# Reading a nanobody interface with 4a-hydroxytetrahydrobiopterin dehydratase

The target was 4a-hydroxytetrahydrobiopterin dehydratase from Moraxella.

Target sequence: MSSLTADQVALQLDTLPNWQQDGNSLIKTYQFADFATAMAFIMRVAFYAESLEHYPTWENYFNTVKVRIGDAKQGAVQSRDVQLAKRMESAAAGFTAQ

Starting nanobody, numbered sequentially along the chain: EVQLVESGGGLVQPGGSLRLSCAASGFISSILAVGWFRQAPGQEREFVALIYTRFPVTDYSDSAKGRFTISRDNAKNTVYLQMNSLKPEDTGVYFCAAMTLPLVPGPNPFKLYWGQGTQVTVSS

Modelled complex:
Amino acid sequence: MSSLTADQVALQLDTLPNWQQDGNSLIKTYQFADFATAMAFIMRVAFYAESLEHYPTWENYFNTVKVRIGDAKQGAVQSRDVQLAKRMESAAAGFTAQ
Amino acid sequence: EVQLVESGGGLVQPGGSLRLSCAASGFISSILAVGWFRQAPGQEREFVALIYTRFPVTDYSDSAKGRFTISRDNAKNTVYLQMNSLKPEDTGVYFCAAMTLPLVPGPNPFKLYWGQGTQVTVSS
Repeated sequence: MSSLTADQVALQLDTLPNWQQDGNSLIKTYQFADFATAMAFIMRVAFYAESLEHYPTWENYFNTVKVRIGDAKQGAVQSRDVQLAKRMESAAAGFTAQ
Repeated sequence: EVQLVESGGGLVQPGGSLRLSCAASGFISSILAVGWFRQAPGQEREFVALIYTRFPVTDYSDSAKGRFTISRDNAKNTVYLQMNSLKPEDTGVYFCAAMTLPLVPGPNPFKLYWGQGTQVTVSS
């Protein structure tokens, strides 16, 4: 079972700082000290995303990375969406992101 | 298009040191970053360190900070991982990975290449 119930998503979000549910997707905006740090974050996450075979929709402007995990048309948040969000948090901690 | 060969692994006592090498060949001008990952038996591959080719940033896992240093020799197209104060918990297969731009568009903005790995064993 890869789909999460609403209660399961709420429980997972309690452990994910500043992540929000938007429909059936997970979203967060990160801000870093500068462009090099934002790019380093993106590249570190890309290693994890490839290993999960699960990829965010994201955009970077200077020090800001806006992230959406989960297909806009999916019927529920998936467990792999939460897993990717957790990996992003681990990566961001190395760069003192907000 | 990019080939990576790791070397420098081995058996070492706790507190010892090793230097791993990752030699890159092929279309090396496309490499944006090189990283080290490790995998213990029955575990998922975990991040250790990352160095970027285009700007002066290095990144380390919590377990590597203060003990490991990643560096690059541009003339030799080789990335090193100097591992000091080794602990039994550092035991595993160490993989080098390179990140490039993809040749074909896809969901990952980068293309990854992996080496075959080099064994590091820290035994008491």

All structures and binding effects described here were predicted by computer, and none was measured experimentally.

## CDR1 and the target's Met43

Trial 1 changed Leu32 to Val and Ala33 to Glu in the binder's CDR1, and predicted affinity decreased. Leu32 had rested against target Met43, which Ala33 only grazed. The variant could not be placed reliably on the target, but a shorter side chain and a new charge plausibly both suited that nonpolar neighbour poorly. The starting design remained the incumbent, the best design so far.

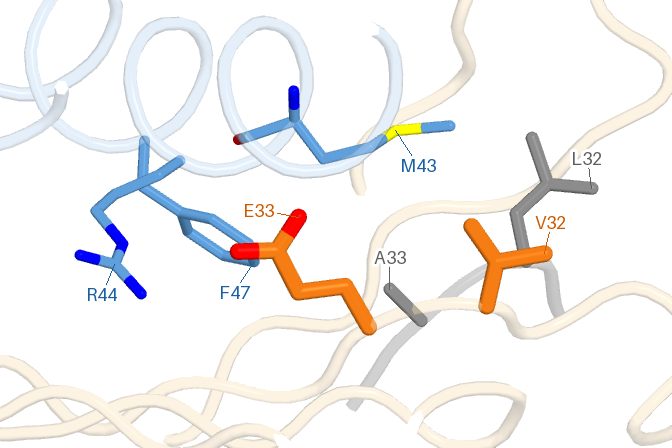
Leu32 to Val and Ala33 to Glu near target Met43, Arg44 and Phe47, with old side chains gray, new ones orange and target residues blue. In every panel, a dashed line is a polar contact in that particular model; a bond that most other predictions lack is treated as absent in the text.

## Where CDR2 and CDR3 meet the target

Predicted binding was weaker in trial 2, which changed Pro107 to Glu in CDR3. The proline had lain against target Tyr55, and the variant had no dependable binding geometry. Proline both stiffens a loop and packs well on aromatic rings, so a flexible, charged glutamate may have sacrificed either benefit.

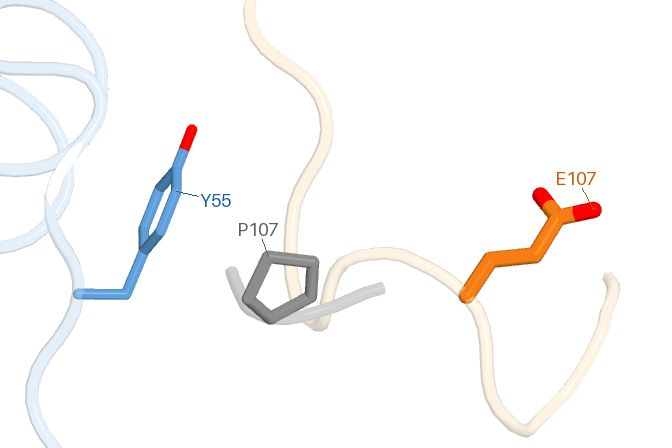
Pro107 to Glu beside target Tyr55, with the variant overlaid on the earlier design's pose.

Trial 3 combined Tyr52 to Leu in CDR2 with Leu112 to Val in CDR3. Predicted affinity increased, and both mutations entered the incumbent. Tyr52 had touched target Ala40 and Met43 and hydrogen-bonded to the Ala40 backbone. Leucine gave up that bond and settled against Met39 and Ala40, a nonpolar stretch of helix. Val112 kept the contacts with target Phe47 and Glu50, while binder Ala33 and Met99 gained contacts with target Met43 and Ala46, respectively. Smaller side chains may have allowed a closer fit, though neither mutation could be credited separately.

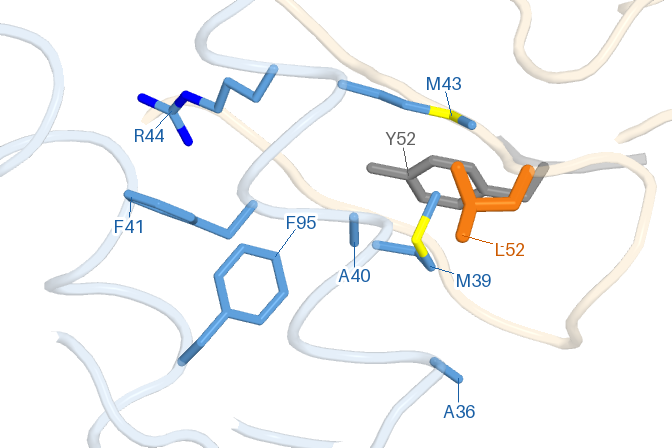
Tyr52 to Leu among target residues including Met39, Ala40 and Met43.

In trial 4, Leu32 to Tyr in CDR1 and Leu52 to Trp in CDR2 made predicted binding much weaker. Between them, the leucines had covered target Met39, Ala40 and Met43. No trustworthy arrangement of the new complex emerged, so crowding of the helix by two larger rings was only a possible explanation.

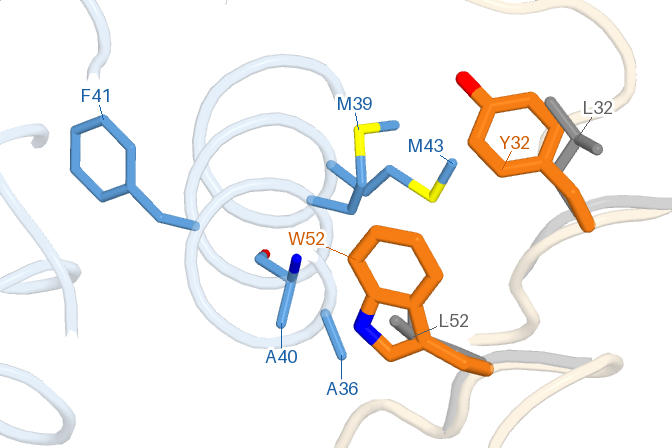
Leu32 to Tyr and Leu52 to Trp, overlaid on the earlier pose near target Met39, Ala40 and Met43.

Trial 5 changed Asn108 to Phe and Val112 to Asn, both in CDR3. Predicted binding was stronger, and this pair was carried forward. In the incumbent, Asn108 had packed only against target Tyr55, whereas phenylalanine reached Ala46 as well. Asn112 still met target Phe47 and Glu50, and binder Leu52 picked up target Met43. A ring bridging an alanine and a tyrosine offered a reasonable explanation, but the trial did not separate the two mutations.

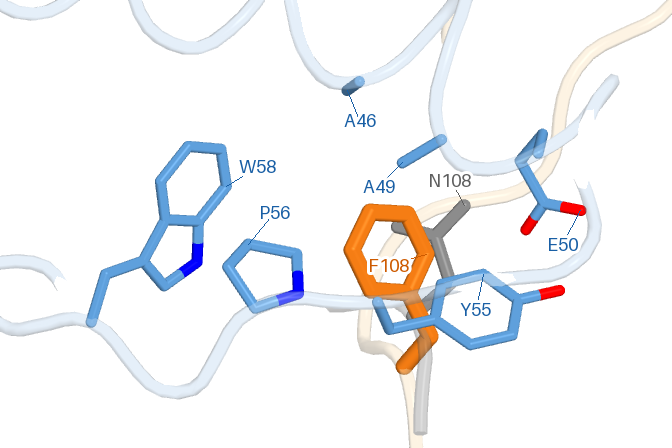
Asn108 to Phe among target residues including Ala46, Glu50 and Tyr55.

Trial 6 paired Phe55 to Pro in CDR2 with Phe108 to Ser in CDR3, and predicted affinity decreased sharply. Binder Phe55 had leaned on target Phe35 and Ala36, and Phe108 on target Ala46 and Tyr55. The variant's placement was uncertain. Removing both rings probably cost it nonpolar packing at two separate parts of the site.

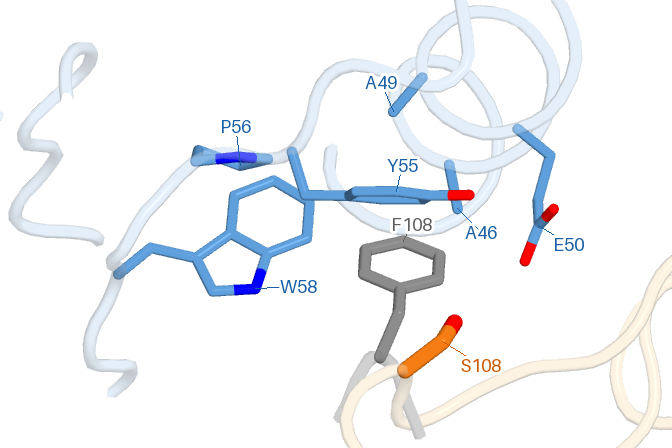
Phe108 to Ser, superimposed on the earlier pose near target Ala46, Tyr55 and Trp58.

At the same binder positions, trial 7 changed Phe55 to Arg and Phe108 to Trp. Predicted binding was much weaker. Arg55 lost target Ala36 and scarcely reached Phe35. Trp108, in contrast, kept target Ala46 and Tyr55, added Ala49, Pro56 and Trp58, and hydrogen-bonded to Glu50. Binder Asn112 also gained a hydrogen bond to the backbone of target Phe47. The lost packing at position 55 may have outweighed these additions, although this pair alone could not establish that.

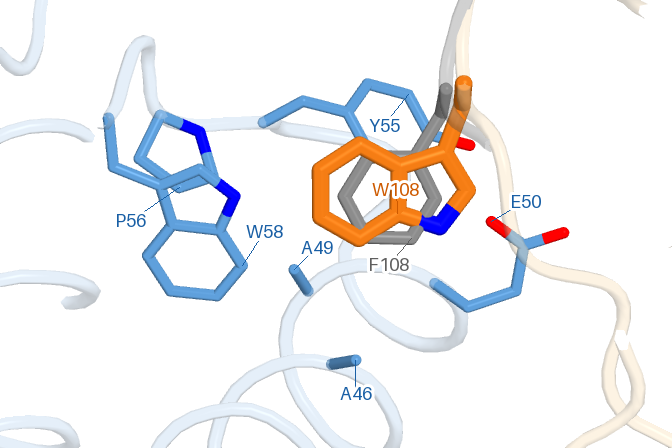
Phe108 to Trp with target Ala46, Ala49, Glu50, Tyr55, Pro56 and Trp58.

Trial 8 made a single mutation, Asn112 to Tyr in CDR3, and brought a large decrease in predicted affinity. Tyrosine retained target Phe47 and Glu50, reached Ala46 and formed a hydrogen bond to its backbone. These contacts did not explain the loss, showing that a residue can touch more of the target without improving the design.

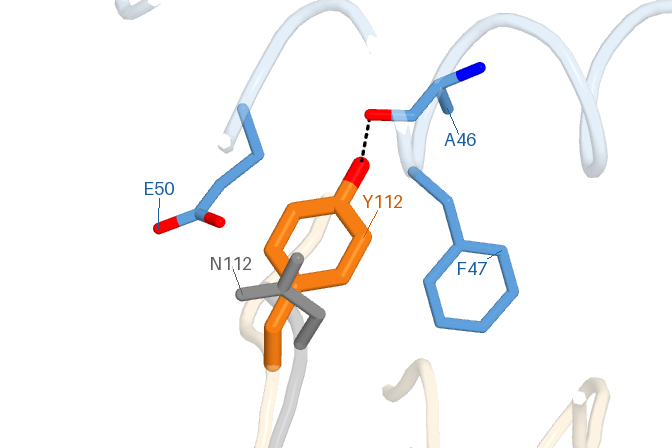
Asn112 to Tyr beside target Ala46, Phe47 and Glu50.

With Leu52 to Met in CDR2 and Asn112 to Trp in CDR3, trial 9 gave far weaker predicted binding. Leu52 had fitted against target Met39, Ala40 and Met43, and Asn112 against target Phe47 and Glu50. The new contacts could not be assigned reliably. Together with trial 8, this suggested that large rings were unwelcome at position 112, though the more flexible methionine might also have contributed.

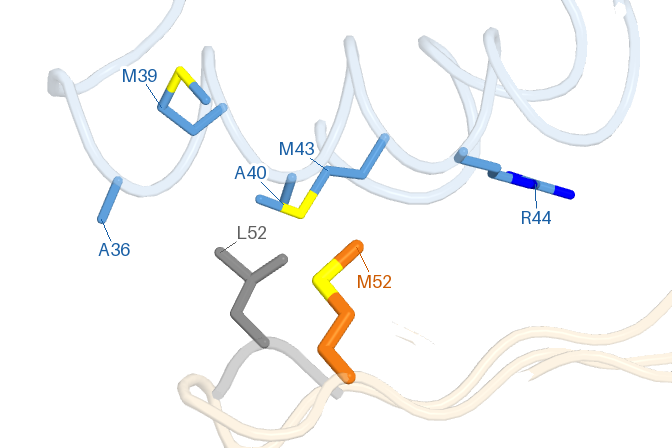
Leu52 to Met near target residues including Met39, Ala40 and Met43.

Trial 10 introduced Gly35 to Arg in CDR1 and Phe108 to Tyr in CDR3. Predicted affinity decreased greatly. Gly35 had just brushed target Phe47, while Phe108 had contacted target Ala46 and Tyr55. The variant found no convincing position on the target. A long, charged arginine may not have fitted where glycine had been, but the effect of the added hydroxyl at 108 remained unknown.

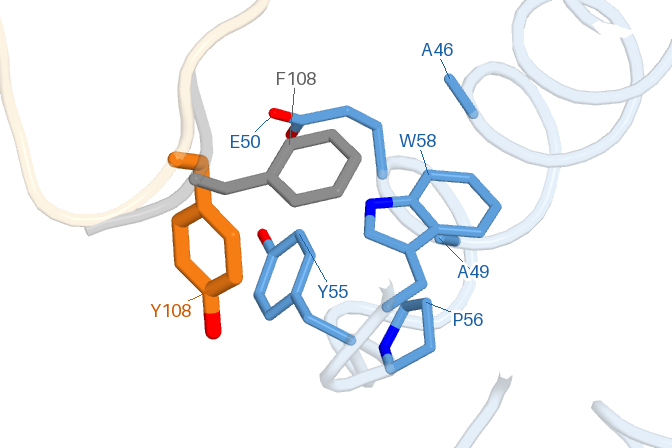
Phe108 to Tyr, laid over the earlier pose near target Ala46, Glu50 and Tyr55.

In trial 11, the binder mutations were Phe55 to Met and Phe108 to Ser, and predicted binding was weaker. Met55 kept target Phe35 and Ala36 and added Met39. Ser108 held on to target Tyr55 and hydrogen-bonded to Glu50, but lost Ala46. Trial 6 had carried the same serine and fared worse, so methionine appeared more acceptable than proline at position 55, perhaps because it preserved nonpolar packing.

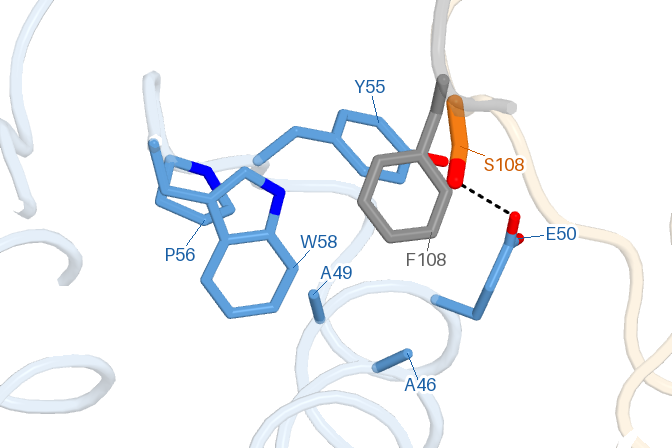
Phe108 to Ser with target residues including Ala46, Glu50 and Tyr55.

## The helical face from Phe35 to Phe47

Trial 12 changed Leu50 to Val in CDR2 and Ala97 to Thr in CDR3, producing a steep decrease in predicted affinity. Leu50 had lain against target Arg44, and Ala97 against target Phe47. The resulting complex was too uncertain to inspect. Both replacements branch close to the backbone, which may have disturbed a close fit against the helix.

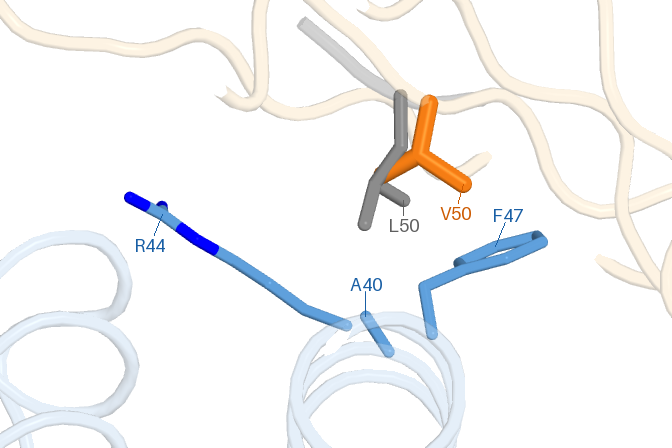
Leu50 to Val near target Ala40, Arg44 and Phe47.

Changing binder Phe55 to Tyr in trial 13 left predicted affinity about the same, and the incumbent was kept. The new ring sat against target Phe35 and Ala36 as the old one had. The shared aromatic surface seemed to be what mattered, with the hydroxyl adding no evident benefit.

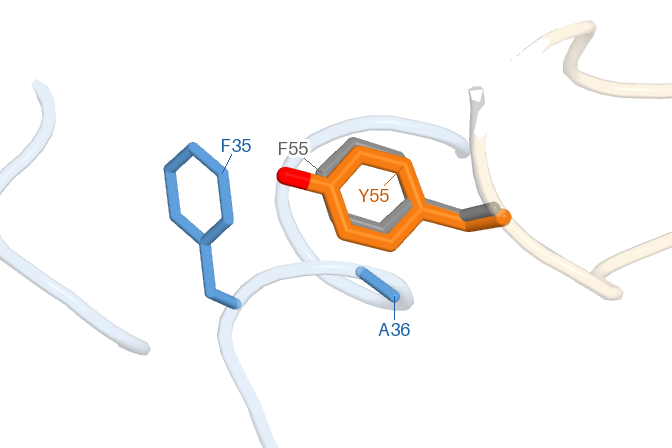
Binder Phe55 to Tyr beside target Phe35 and Ala36.

Trial 14 tested Gly35 to Ala in CDR1. Predicted binding was essentially unchanged, so the mutation was not retained. The added methyl group turned a glancing contact with target Phe47 into packing, and binder Leu50 gained target Met43. There appeared to be room for a small side chain, but little reward for supplying one.

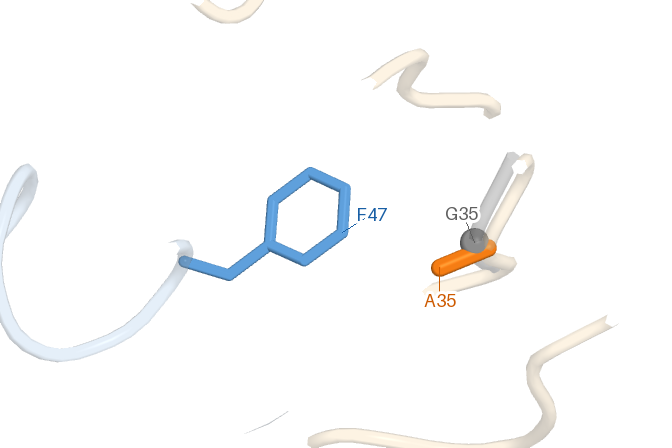
Binder Gly35 to Ala beside target Phe47.

Trial 15 combined Val57 to Gly with Asp59 to Met, both in CDR2, and predicted affinity decreased. Val57 had touched target Ala36, whereas glycine made no consistent contact. Asp59 had formed a salt bridge with target Arg44 and rested on Phe95. Methionine packed against target Ala40, Arg44 and Phe95 but could not pair with the arginine's charge. The extra packing, including a new contact between binder Phe55 and target Met39, apparently did not offset losing the salt bridge, the valine or both.

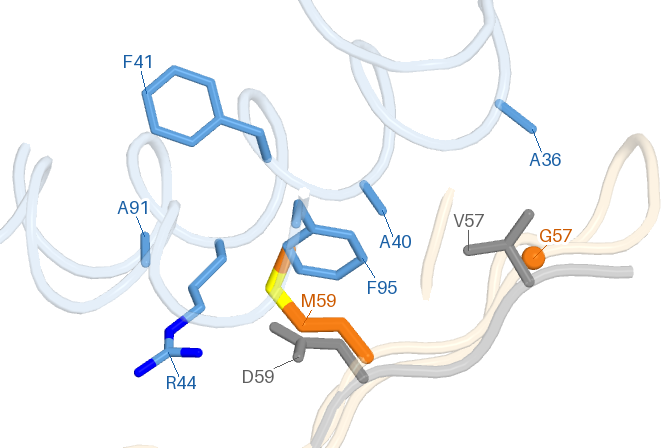
Val57 to Gly and Asp59 to Met near target Ala36, Ala40, Arg44 and Phe95.

## The CDR3 loop and its base

Trial 16 changed Phe108 to Trp on its own. Predicted binding was stronger, and the variant became the incumbent. The larger ring system extended from target Ala46 and Tyr55 to Ala49, Pro56 and Trp58, spanning helix, loop and strand. It also hydrogen-bonded to target Glu50, which a phenylalanine side chain cannot do. That combination probably accounted for the gain, even though binder Asn112 lost its contact with target Phe47. The result also pointed to Arg55 as the damaging mutation in trial 7.

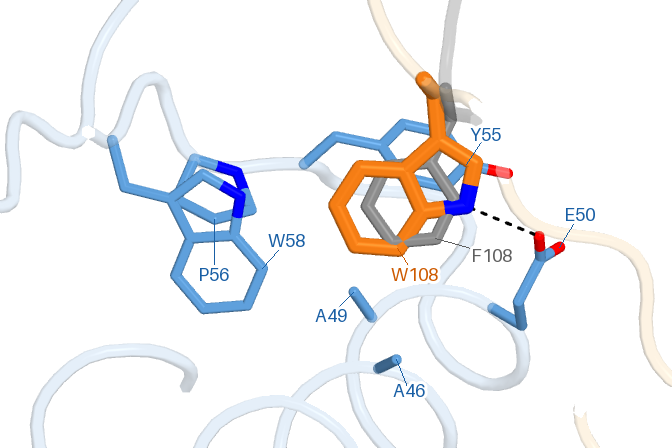
Phe108 to Trp among target Ala46, Ala49, Glu50, Tyr55, Pro56 and Trp58.

In trial 17, Ala98 to Met at the base of CDR3 decreased predicted affinity. Both side chains made only marginal contact with target Phe47, and binder Asn112 regained its packing there. The contacts offered no explanation for the decrease.

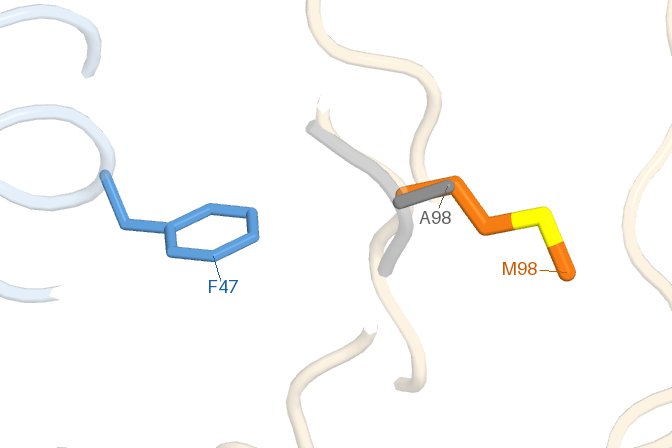
Ala98 to Met near target Phe47.

## The whole interface

The best design overall came from trial 16 and differed from the start by Tyr52 to Leu, Asn108 to Trp and Leu112 to Asn. Its predicted binding was far stronger than that of the starting nanobody, and its interface was modelled with moderate confidence.

Final sequence: EVQLVESGGGLVQPGGSLRLSCAASGFISSILAVGWFRQAPGQEREFVALILTRFPVTDYSDSAKGRFTISRDNAKNTVYLQMNSLKPEDTGVYFCAAMTLPLVPGPWPFKNYWGQGTQVTVSS

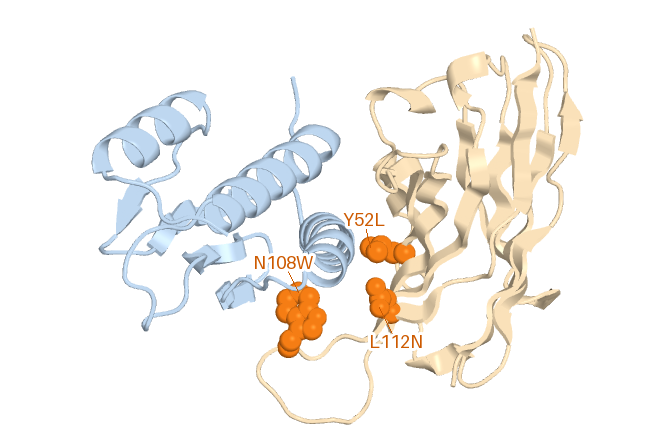
The final complex, with the target pale blue, the binder pale orange and side chains that differ from the start shown as orange spheres.

The predictions favored a largely nonpolar binder surface along the target's helix. Binder Leu32, Ala33, Leu52, Met99 and Phe110 gathered around target Met43, while binder Phe37, Ala97 and Met99 met target Phe47. Charge pairs complemented this packing, joining binder Asp59 to target Arg44 and framework Glu44 to target Arg87. Several of these positions were never varied, so their importance was inferred from the model alone.

The clearest preference was for tryptophan at binder position 108, where it supplied both broad packing and a hydrogen bond. Position 55 did about equally well with phenylalanine or tyrosine. Leucine at 52 and a compact residue such as asparagine at 112 were also favored, though each arrived alongside another mutation.

The predictions argued against arginine or proline at binder position 55, large aromatic residues at 112 and methionine at 98. Paired mutations suggested, less firmly, avoiding new charges beside target Met43 and Phe47 and preserving the salt bridge to Arg44.